Engineer: The target is acyl carrier protein from Bacteroidota.

Target sequence: MNVEQFIRRFAEQFDETPTHDFTVDTRFKENDEWSSMTALSLIAMVDESYSVRLTGDDIRQSSTIKDIYDIVSAKIPNQQA

Starting nanobody sequence: QVQLVESGGGLVQAGGSLRLSCAASGFTLSSYVAAWYRQAPGKEREWVAAIDESGSTTRYADSVKGRFTISRDNAKNTVYLQMNSLKPEDTAVYYCNVNNLLDPDTDTEYWGQGTQVTVSA

In silico complex, binder last:
């Protein structure tokens, strides 16, 4: 799974925050746009883009974009190619 | 006992409409974000629509935009999915999901058992 593409897709869930502000170390829950709807948009994006389910518990356990990336990567079946 | 119960599924011809309901008992929906998912035979479950706690903000998957409308009535403790212009591709089991994603004292997520929607040509 490509981390740069994941960060871009993650950033797209935030309408008013520039994409370049997002890195693996970004604490996304501290963003002013973080809300229950942003969280649900993230869940929807992960389902649509990676075909895995990100849960509310996964989000509560996470602090950074890297935390979410690691959870999603672990749920994707063996990625070949 | 906490339950989400979906209803309103059935068999409908292409171009028809159905309204799904998701009724909660044992808890109050007003602090929960709600969503509908669907799973067709042989396919992975997919997200369909979502609505925030107050009903002010909604989102839809591209495949259903303009045809489906999610809504809620917090006084009736119920979430709805109005499905118009139905296509055979919409055939699936539809699941209601609610989350209290931001409450630090509650980490609850609930799923209903699903309701079958079948759209015939």
């Amino acid at each position: 799974m490509n981390v740069e593409q994941f960060i871009r897709r993650f950033a797209e869930q935030f309408d008013e925050t520039p994409t370049h502000d997002f890195t693996v170390d970004t604490r996304f829950k501290e963003n002013d746009e973080w809300s229950s709807m942003t969280a649900l948009s993230l869940i929807a994006m992960v389902d649509e883009s990676y075909s895995v389910r990100l849960t509310g518990d996964d989000i509560r356990q996470s602090s950074t974009i890297k935390d979410i990336y690691d959870i999603v990567s672990a749920k994707i079946p063996n990625q070949q190619a | 006992q906490v339950q989400l119960v979906e209803s309103g599924g059935g068999l409908v011809q292409a171009g028809g409409s159905l309204r799904l309901s998701c009724a909660a008992s044992g808890f109050t929906l007003s602090s929960y974000v709600a969503a509908w998912y669907r799973q067709a035979p042989g396919k992975e479950r997919e997200w369909v629509a979502a609505i925030d706690e107050s009903g002010s903000t909604t989102r839809y998957a591209d495949s259903v935009k303009g045809r489906f409308t999610i809504s809620r009535d917090n006084a009736k403790n119920t979430v709805y999915l109005q499905m118009n212009s139905l296509k055979p591709e919409d055939t699936a089991v539809y699941y209601c999901n609610v989350n209290n994603l931001l409450d630090p004292d509650t980490d609850t997520e609930y799923w209903g058992q699903g309701t079958q929607v079948t759209v015939s040509a």

Analyst: Every structure and binding outcome here is computed rather than measured.

Engineer: With residues numbered sequentially along each chain, what does p.Asp107Tyr in the binder's CDR3 do?

Analyst: It is predicted to bind about as tightly as the start, which remains the running best. Asp107 has no steady contact with the target, and the variant cannot be placed reliably enough to say what the tyrosine does.

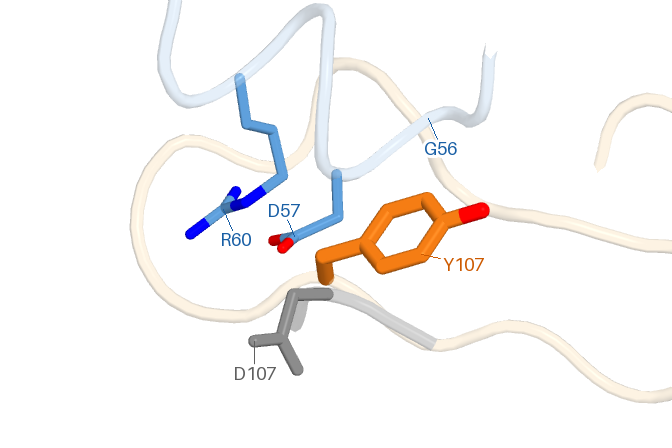
The p.Asp107Tyr site with target Gly56, Asp57 and Arg60, showing the old side chain in gray, the new one in orange and target residues in blue. Each close-up shows one of several predicted models, with close polar atoms joined by dashes; only those that persist from model to model count as bonds in the text.

Engineer: What about p.Leu102Met, also in CDR3?

Analyst: Predicted binding is essentially unchanged, so the mutation is not kept. Leucine lies against target Trp34, Ser35 and Ser36, and methionine, a hydrophobic residue of similar size, meets the same stretch.

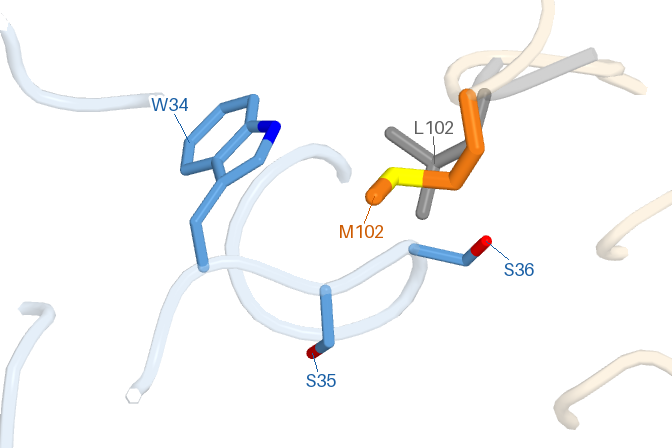
The p.Leu102Met site with target Trp34, Ser35 and Ser36.

Engineer: And the two together, p.Leu102Met + p.Asp107Tyr?

Analyst: The pair is predicted to bind much like the start, which stays in place. Leu102 originally meets target Trp34 through Ser36 while Asp107 has no steady partner, but the variant's placement is too uncertain to describe either replacement.

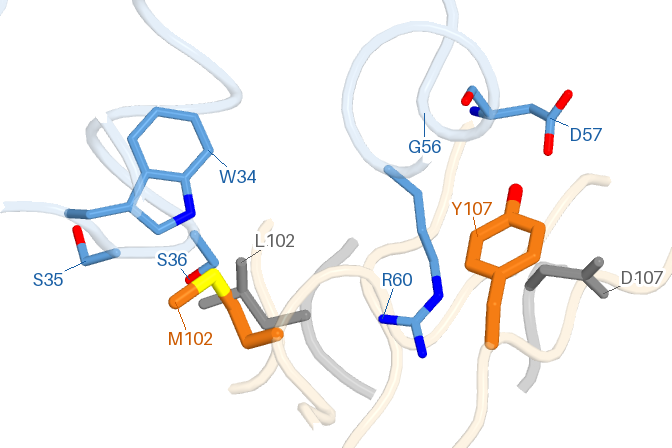
The p.Leu102Met + p.Asp107Tyr sites with target Trp34 through Ser36, Gly56, Asp57 and Arg60.

Engineer: How does p.Asp105Gln + p.Asp107Tyr in CDR3 fare?

Analyst: Modelled binding stays level, and neither mutation is kept. Where the aspartates have no steady contacts, Gln105 grazes target Arg60 and Tyr107 rests on target Gly56, Asp57 and Arg60. Binder Leu101 also reaches target Gly56, yet the added contact brings no evident benefit.

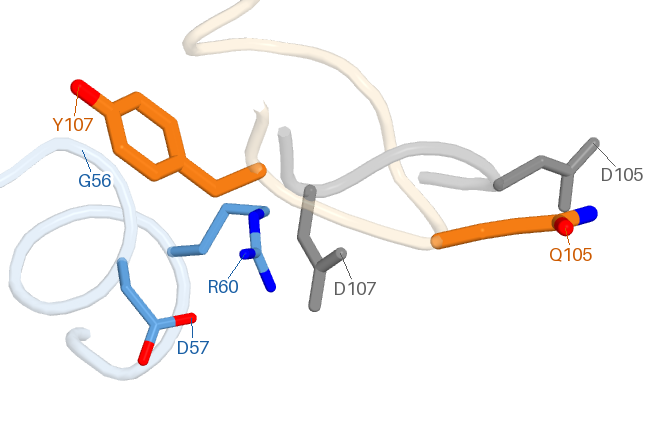
The p.Asp105Gln + p.Asp107Tyr sites with target Gly56, Asp57 and Arg60.

Engineer: What happens with p.Asp52Leu in CDR2?

Analyst: This variant is predicted to bind more weakly and is dropped. Asp52 only brushes target Met37, and the leucine variant has no dependable pose, so the contacts leave the loss unexplained.

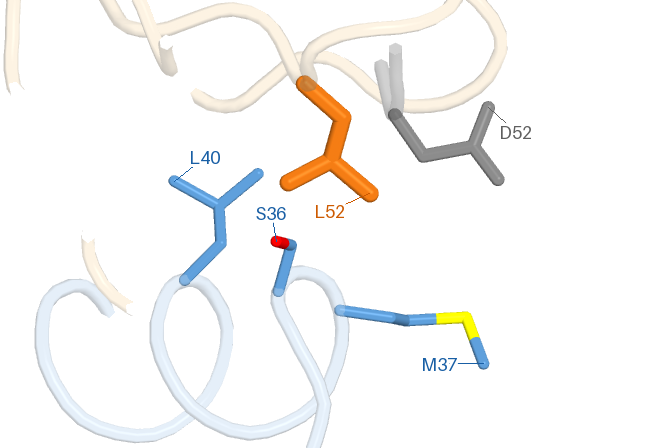
The p.Asp52Leu site with target Ser36, Met37 and Leu40.

Engineer: And p.Arg59Leu, further along CDR2?

Analyst: Predicted affinity is about the same, so the start remains the running best. Arginine touches target Ser41 and hydrogen-bonds to it, whereas leucine sits against target Met37, Leu40 and Ser41. The new hydrophobic contact may roughly offset the lost bond.

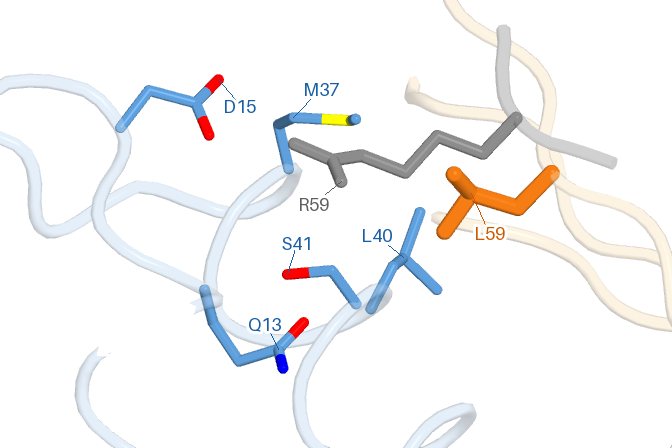
The p.Arg59Leu site with target Gln13, Asp15, Met37, Leu40 and Ser41.

Engineer: What comes of p.Thr57Gly + p.Asp107Tyr, in CDR2 and CDR3?

Analyst: The pair is predicted to bind more tightly and becomes the running best. Thr57 leans on target Met37, which glycine hardly reaches. Tyr107, unlike the aspartate, covers target Gly56, Asp57 and Arg60, where the glycine plausibly leaves room for a flat ring against the helix. Tyrosine alone makes no clear difference, so Gly57 seems to contribute, though no trial puts it alone on the starting design.

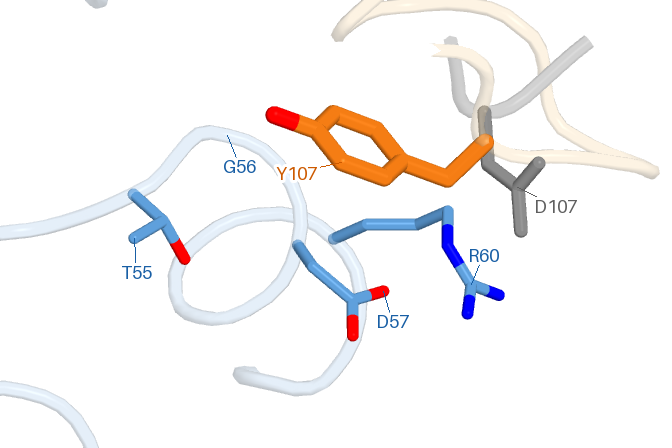
The p.Asp107Tyr site with target Thr55, Gly56, Asp57 and Arg60.

Engineer: From that design, what does p.Leu102Tyr + p.Tyr107Thr do in CDR3?

Analyst: It is predicted to bind far more weakly, and both mutations are discarded. In the running best, Leu102 meets target Ser35 and Ser36, and Tyr107 covers the patch around target Gly56. The variant has no trustworthy pose. Crowding at 102 or loss of the ring at 107 could be responsible, but this trial cannot separate them.

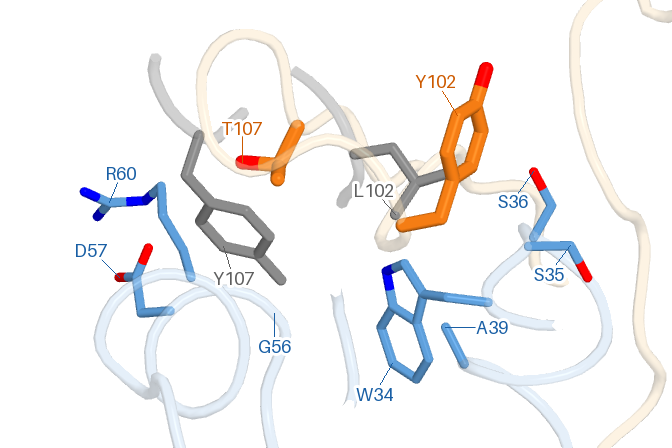
The p.Leu102Tyr + p.Tyr107Thr sites with target Trp34 through Ser36, Ala39, Gly56, Asp57 and Arg60.

Engineer: How about p.Gly57Ser in CDR2?

Analyst: Weaker binding is predicted, so glycine stays. Serine makes fuller contact with target Met37, and binder Leu101 gains target Ile43. However, binder Trp47 loses its packing against target Asp47, as does binder Tyr107 against target Asp57. Since threonine also presses on Met37, a side chain here may shift the fit unfavorably, or the loop may need glycine's backbone freedom.

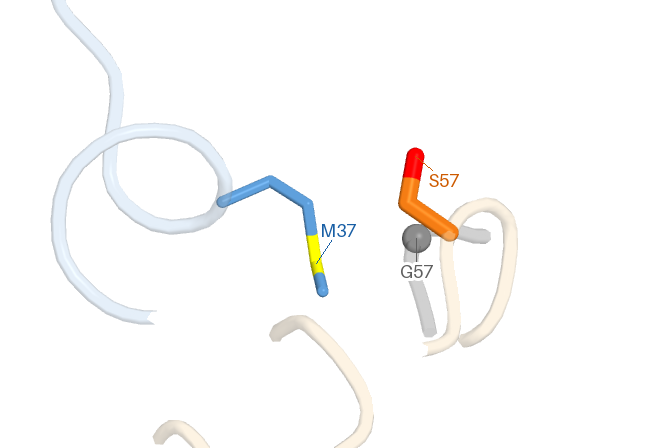
The p.Gly57Ser site with target Met37.

Engineer: What is the result of p.Ala50Tyr in CDR2?

Analyst: The variant is predicted to bind more weakly and is set aside. Alanine touches target Leu40, while tyrosine extends to Ile43 and Ala44 too. Binder Tyr37 gains a hydrogen bond to target Arg53, and binder Leu101 reaches target Leu40. These gains do not explain the loss, though the ring may be too bulky so close to the helix.

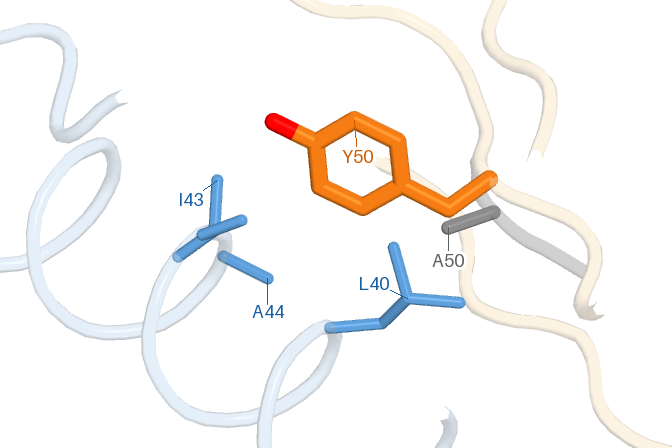
The p.Ala50Tyr site with target Leu40, Ile43 and Ala44.

Engineer: And p.Arg59Trp in the same loop?

Analyst: Predicted binding weakens, so arginine is retained. In the running best it hydrogen-bonds to target Gln13 and Ser41 and lies against Met37 and Ser41. Tryptophan contacts target Met37, Leu40 and Ser41 without those bonds. Binder Asp52 gains contact with Met37, but binder Trp47 loses its backbone hydrogen bond to target Asp47, suggesting that the large ring disturbs the neighboring framework contact.

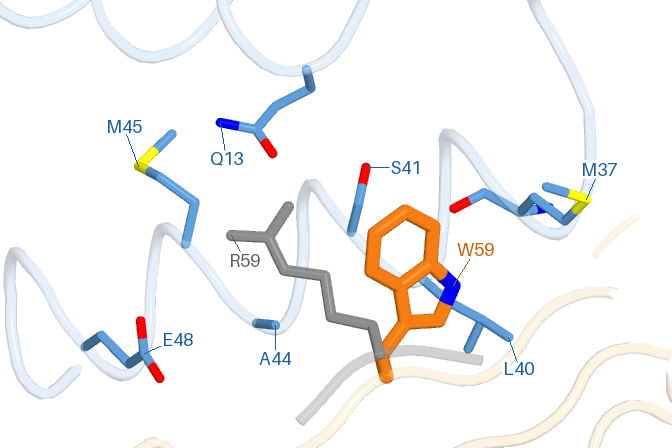
The p.Arg59Trp site with target residues including Gln13, Met37, Leu40 and Ser41.

Engineer: What does p.Arg59Pro do there?

Analyst: It is predicted to bind about as well as the running best and is not adopted. Proline keeps only the contact with target Met37, and binder Trp47 loses target Glu48. Arginine's hydrogen bonds therefore look dispensable.

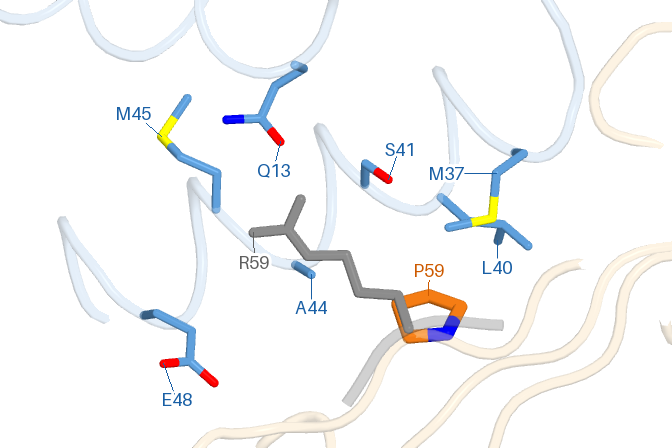
The p.Arg59Pro site with target residues including Gln13, Met37, Ser41 and Glu48.

Engineer: How does p.Tyr107Pro in CDR3 turn out?

Analyst: The design is predicted to bind more weakly, so tyrosine stays. Proline gives up the ring's contacts with target Gly56, Asp57 and Arg60 and finds no steady substitute. The backbone hydrogen bond between binder Trp47 and target Asp47 also goes, along with binder Trp111's contact with target Arg53. The ring may help seat the wider interface.

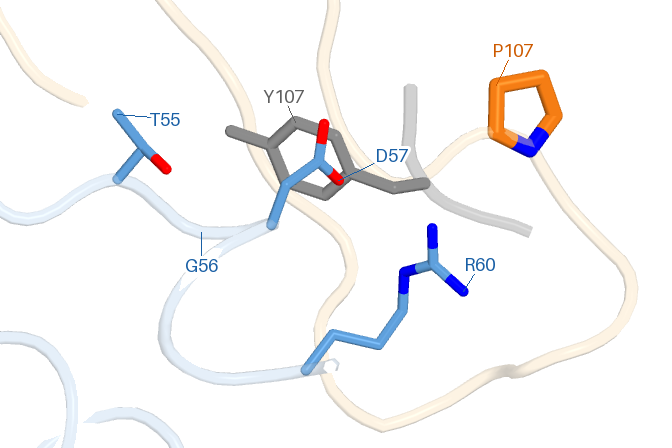
The p.Tyr107Pro site with target Thr55, Gly56, Asp57 and Arg60.

Engineer: What about p.Leu102Met in CDR3, now with Gly57 and Tyr107 present?

Analyst: Here it is predicted to bind far more tightly, and it becomes the running best. Both side chains rest on target Ser35 and Ser36, and binder Trp47 loses target Glu48, so the contacts do not account for the gain. Flexible, unbranched methionine may fit better at the start of that helix, but only in context: it makes no clear difference in either trial with Thr57 present.

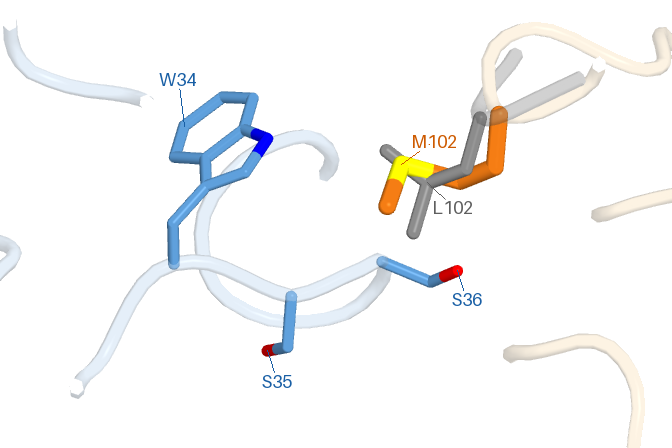
The p.Leu102Met site with target Trp34, Ser35 and Ser36.

Engineer: What follows from p.Leu101Ile + p.Pro104Ala, both in CDR3?

Analyst: Predicted affinity falls sharply, and the pair is rejected. Ile101 keeps leucine's contacts with target Ala39 and Gly56 and adds Ile59, while position 104 skims target Arg60 either way. Binder Trp47 regains target Glu48, and binder Tyr37 loses target Arg53. Branching nearer the backbone or losing proline's rigidity could reshape the loop, but neither mutation can be blamed alone.

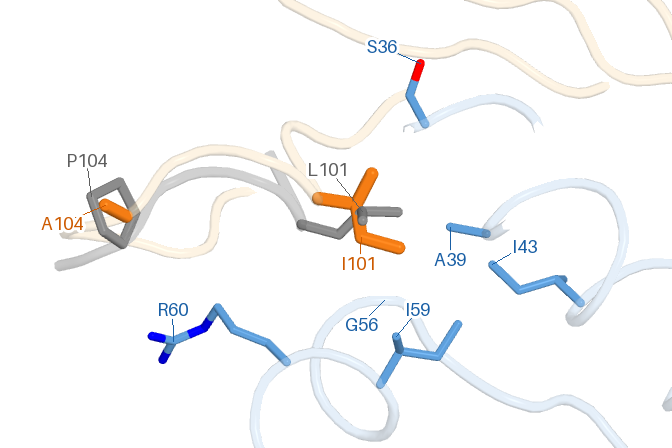
The p.Leu101Ile + p.Pro104Ala sites with target residues including Ala39, Gly56, Ile59 and Arg60.

Engineer: And p.Arg59Phe in CDR2?

Analyst: That variant is predicted to bind more weakly and is not kept. Arginine touches target Met37 and hydrogen-bonds to Ser41, whereas phenylalanine lies against Met37, Leu40 and Ser41 without the bond. As with tryptophan, an aromatic ring seems a poor shape for this spot.

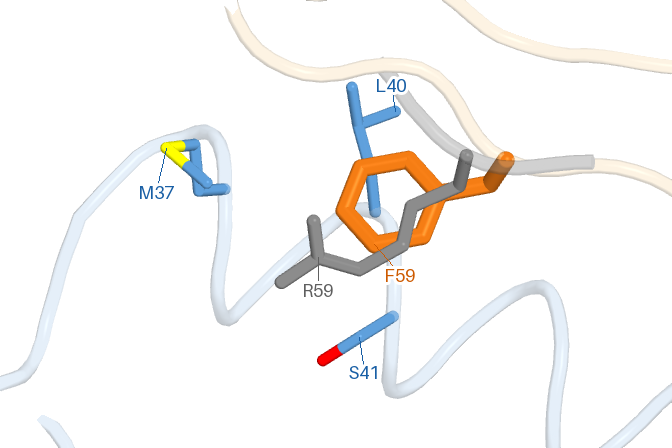
The p.Arg59Phe site with target Met37, Leu40 and Ser41.

Engineer: How does p.Asp52Lys + p.Tyr107Trp fare, across CDR2 and CDR3?

Analyst: Much weaker binding is predicted, so neither is carried forward. Beforehand, Asp52 lightly touches target Ser36, Met37 and Leu40, and Tyr107 covers target Gly56, Asp57 and Arg60. The variant cannot be positioned with confidence, leaving it open whether the charge reversal, the larger ring or both cause the loss.

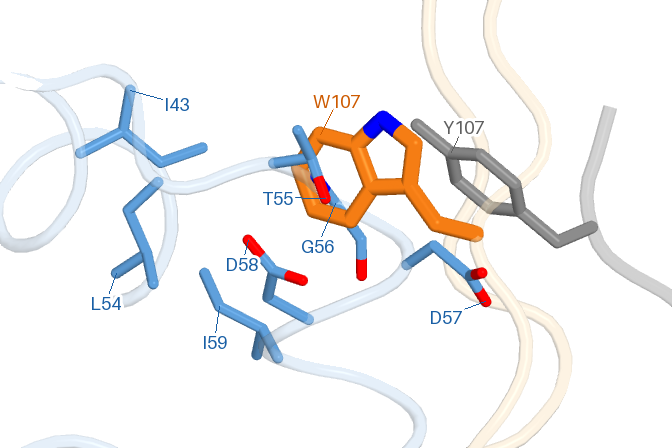
The p.Tyr107Trp site, with the variant laid onto the earlier design's pose, beside target Ile43 and Leu54 through Ile59.

Engineer: What happens with p.Tyr107Asp, which restores the starting CDR3 residue?

Analyst: It is predicted to bind far more weakly, and tyrosine remains. Aspartate loses target Gly56 and Asp57 and only grazes Arg60, although binder Trp47 regains target Glu48. This isolates Tyr107 as important in the running best. A short, charged side chain probably cannot replace the ring's broad surface, and target Asp57 may repel it.

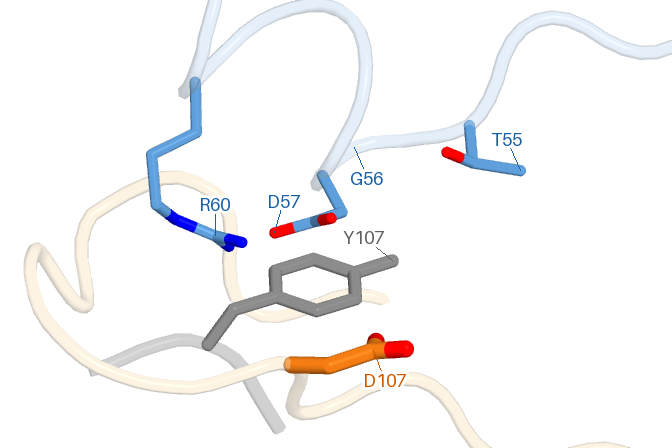
The p.Tyr107Asp site with target Thr55, Gly56, Asp57 and Arg60.

Engineer: And p.Arg59Leu in CDR2, on this running best?

Analyst: It is predicted to bind more tightly and is kept. Arginine's contact with target Met37 and hydrogen bond to Ser41 give way to packing across Met37, Leu40 and Ser41. Phenylalanine and tryptophan reach the same residues, so leucine's advantage probably lies in its smaller aliphatic shape. Those contacts also appear in the earlier, neutral leucine trial, so they do not explain why the background matters.

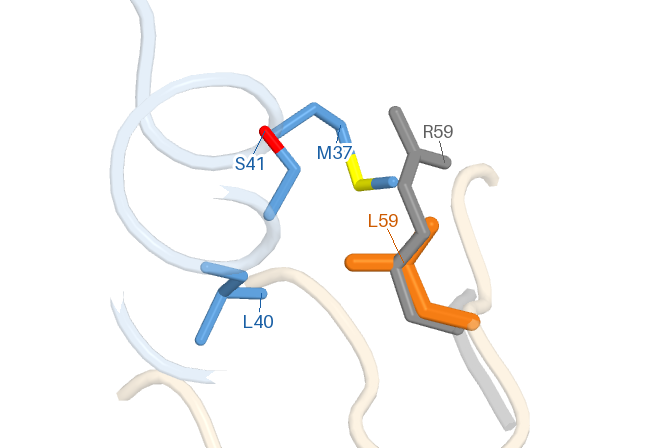
The p.Arg59Leu site with target Met37, Leu40 and Ser41.

Engineer: Which design is best overall?

Analyst: The one carrying p.Thr57Gly + p.Arg59Leu + p.Leu102Met + p.Asp107Tyr. It is predicted to bind far more tightly than the start, with a confidently modelled interface.

Final sequence: QVQLVESGGGLVQAGGSLRLSCAASGFTLSSYVAAWYRQAPGKEREWVAAIDESGSGTLYADSVKGRFTISRDNAKNTVYLQMNSLKPEDTAVYYCNVNNLMDPDTYTEYWGQGTQVTVSA

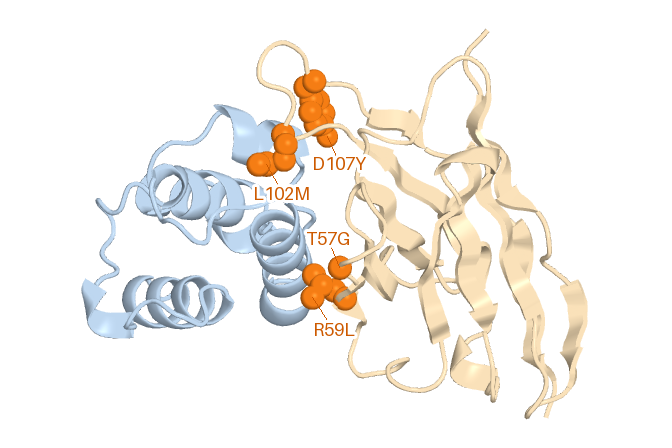
The whole final complex, with the target in pale blue, the binder in pale orange and side chains that differ from the start as orange spheres.

Engineer: What does this target want from a binder?

Analyst: The predictions favor modestly sized hydrophobic side chains along the target helix bearing Met37 and Leu40. Binder Val33, Ala50 and Leu59 gather on Leu40, Leu101 spans target Ala39 and Gly56, and flexible Met102 lies on target Ser35 and Ser36. They also favor tyrosine at binder position 107, over target Gly56, Asp57 and Arg60, and glycine at binder position 57. These choices work in combination, since Leu59, Met102 and Tyr107 each leave predicted binding level when added alone to the start.

Other modelled contacts come from residues no trial changes. Binder Trp47 lies on target Ala44, Asp47 and Glu48, and binder Glu53 hydrogen-bonds to target Ser36. Binder Tyr37 and Trp111 meet target Arg53, which forms a salt bridge with binder Glu109.

In the binder, the predictions disfavor tyrosine at 50, leucine at 52, serine at 57, aromatic rings at 59, and proline or aspartate at 107. They also strongly disfavor p.Leu102Tyr + p.Tyr107Thr, p.Leu101Ile + p.Pro104Ala and p.Asp52Lys + p.Tyr107Trp, each judged only as a pair. A side chain's fit appears to matter more than how many target residues it touches.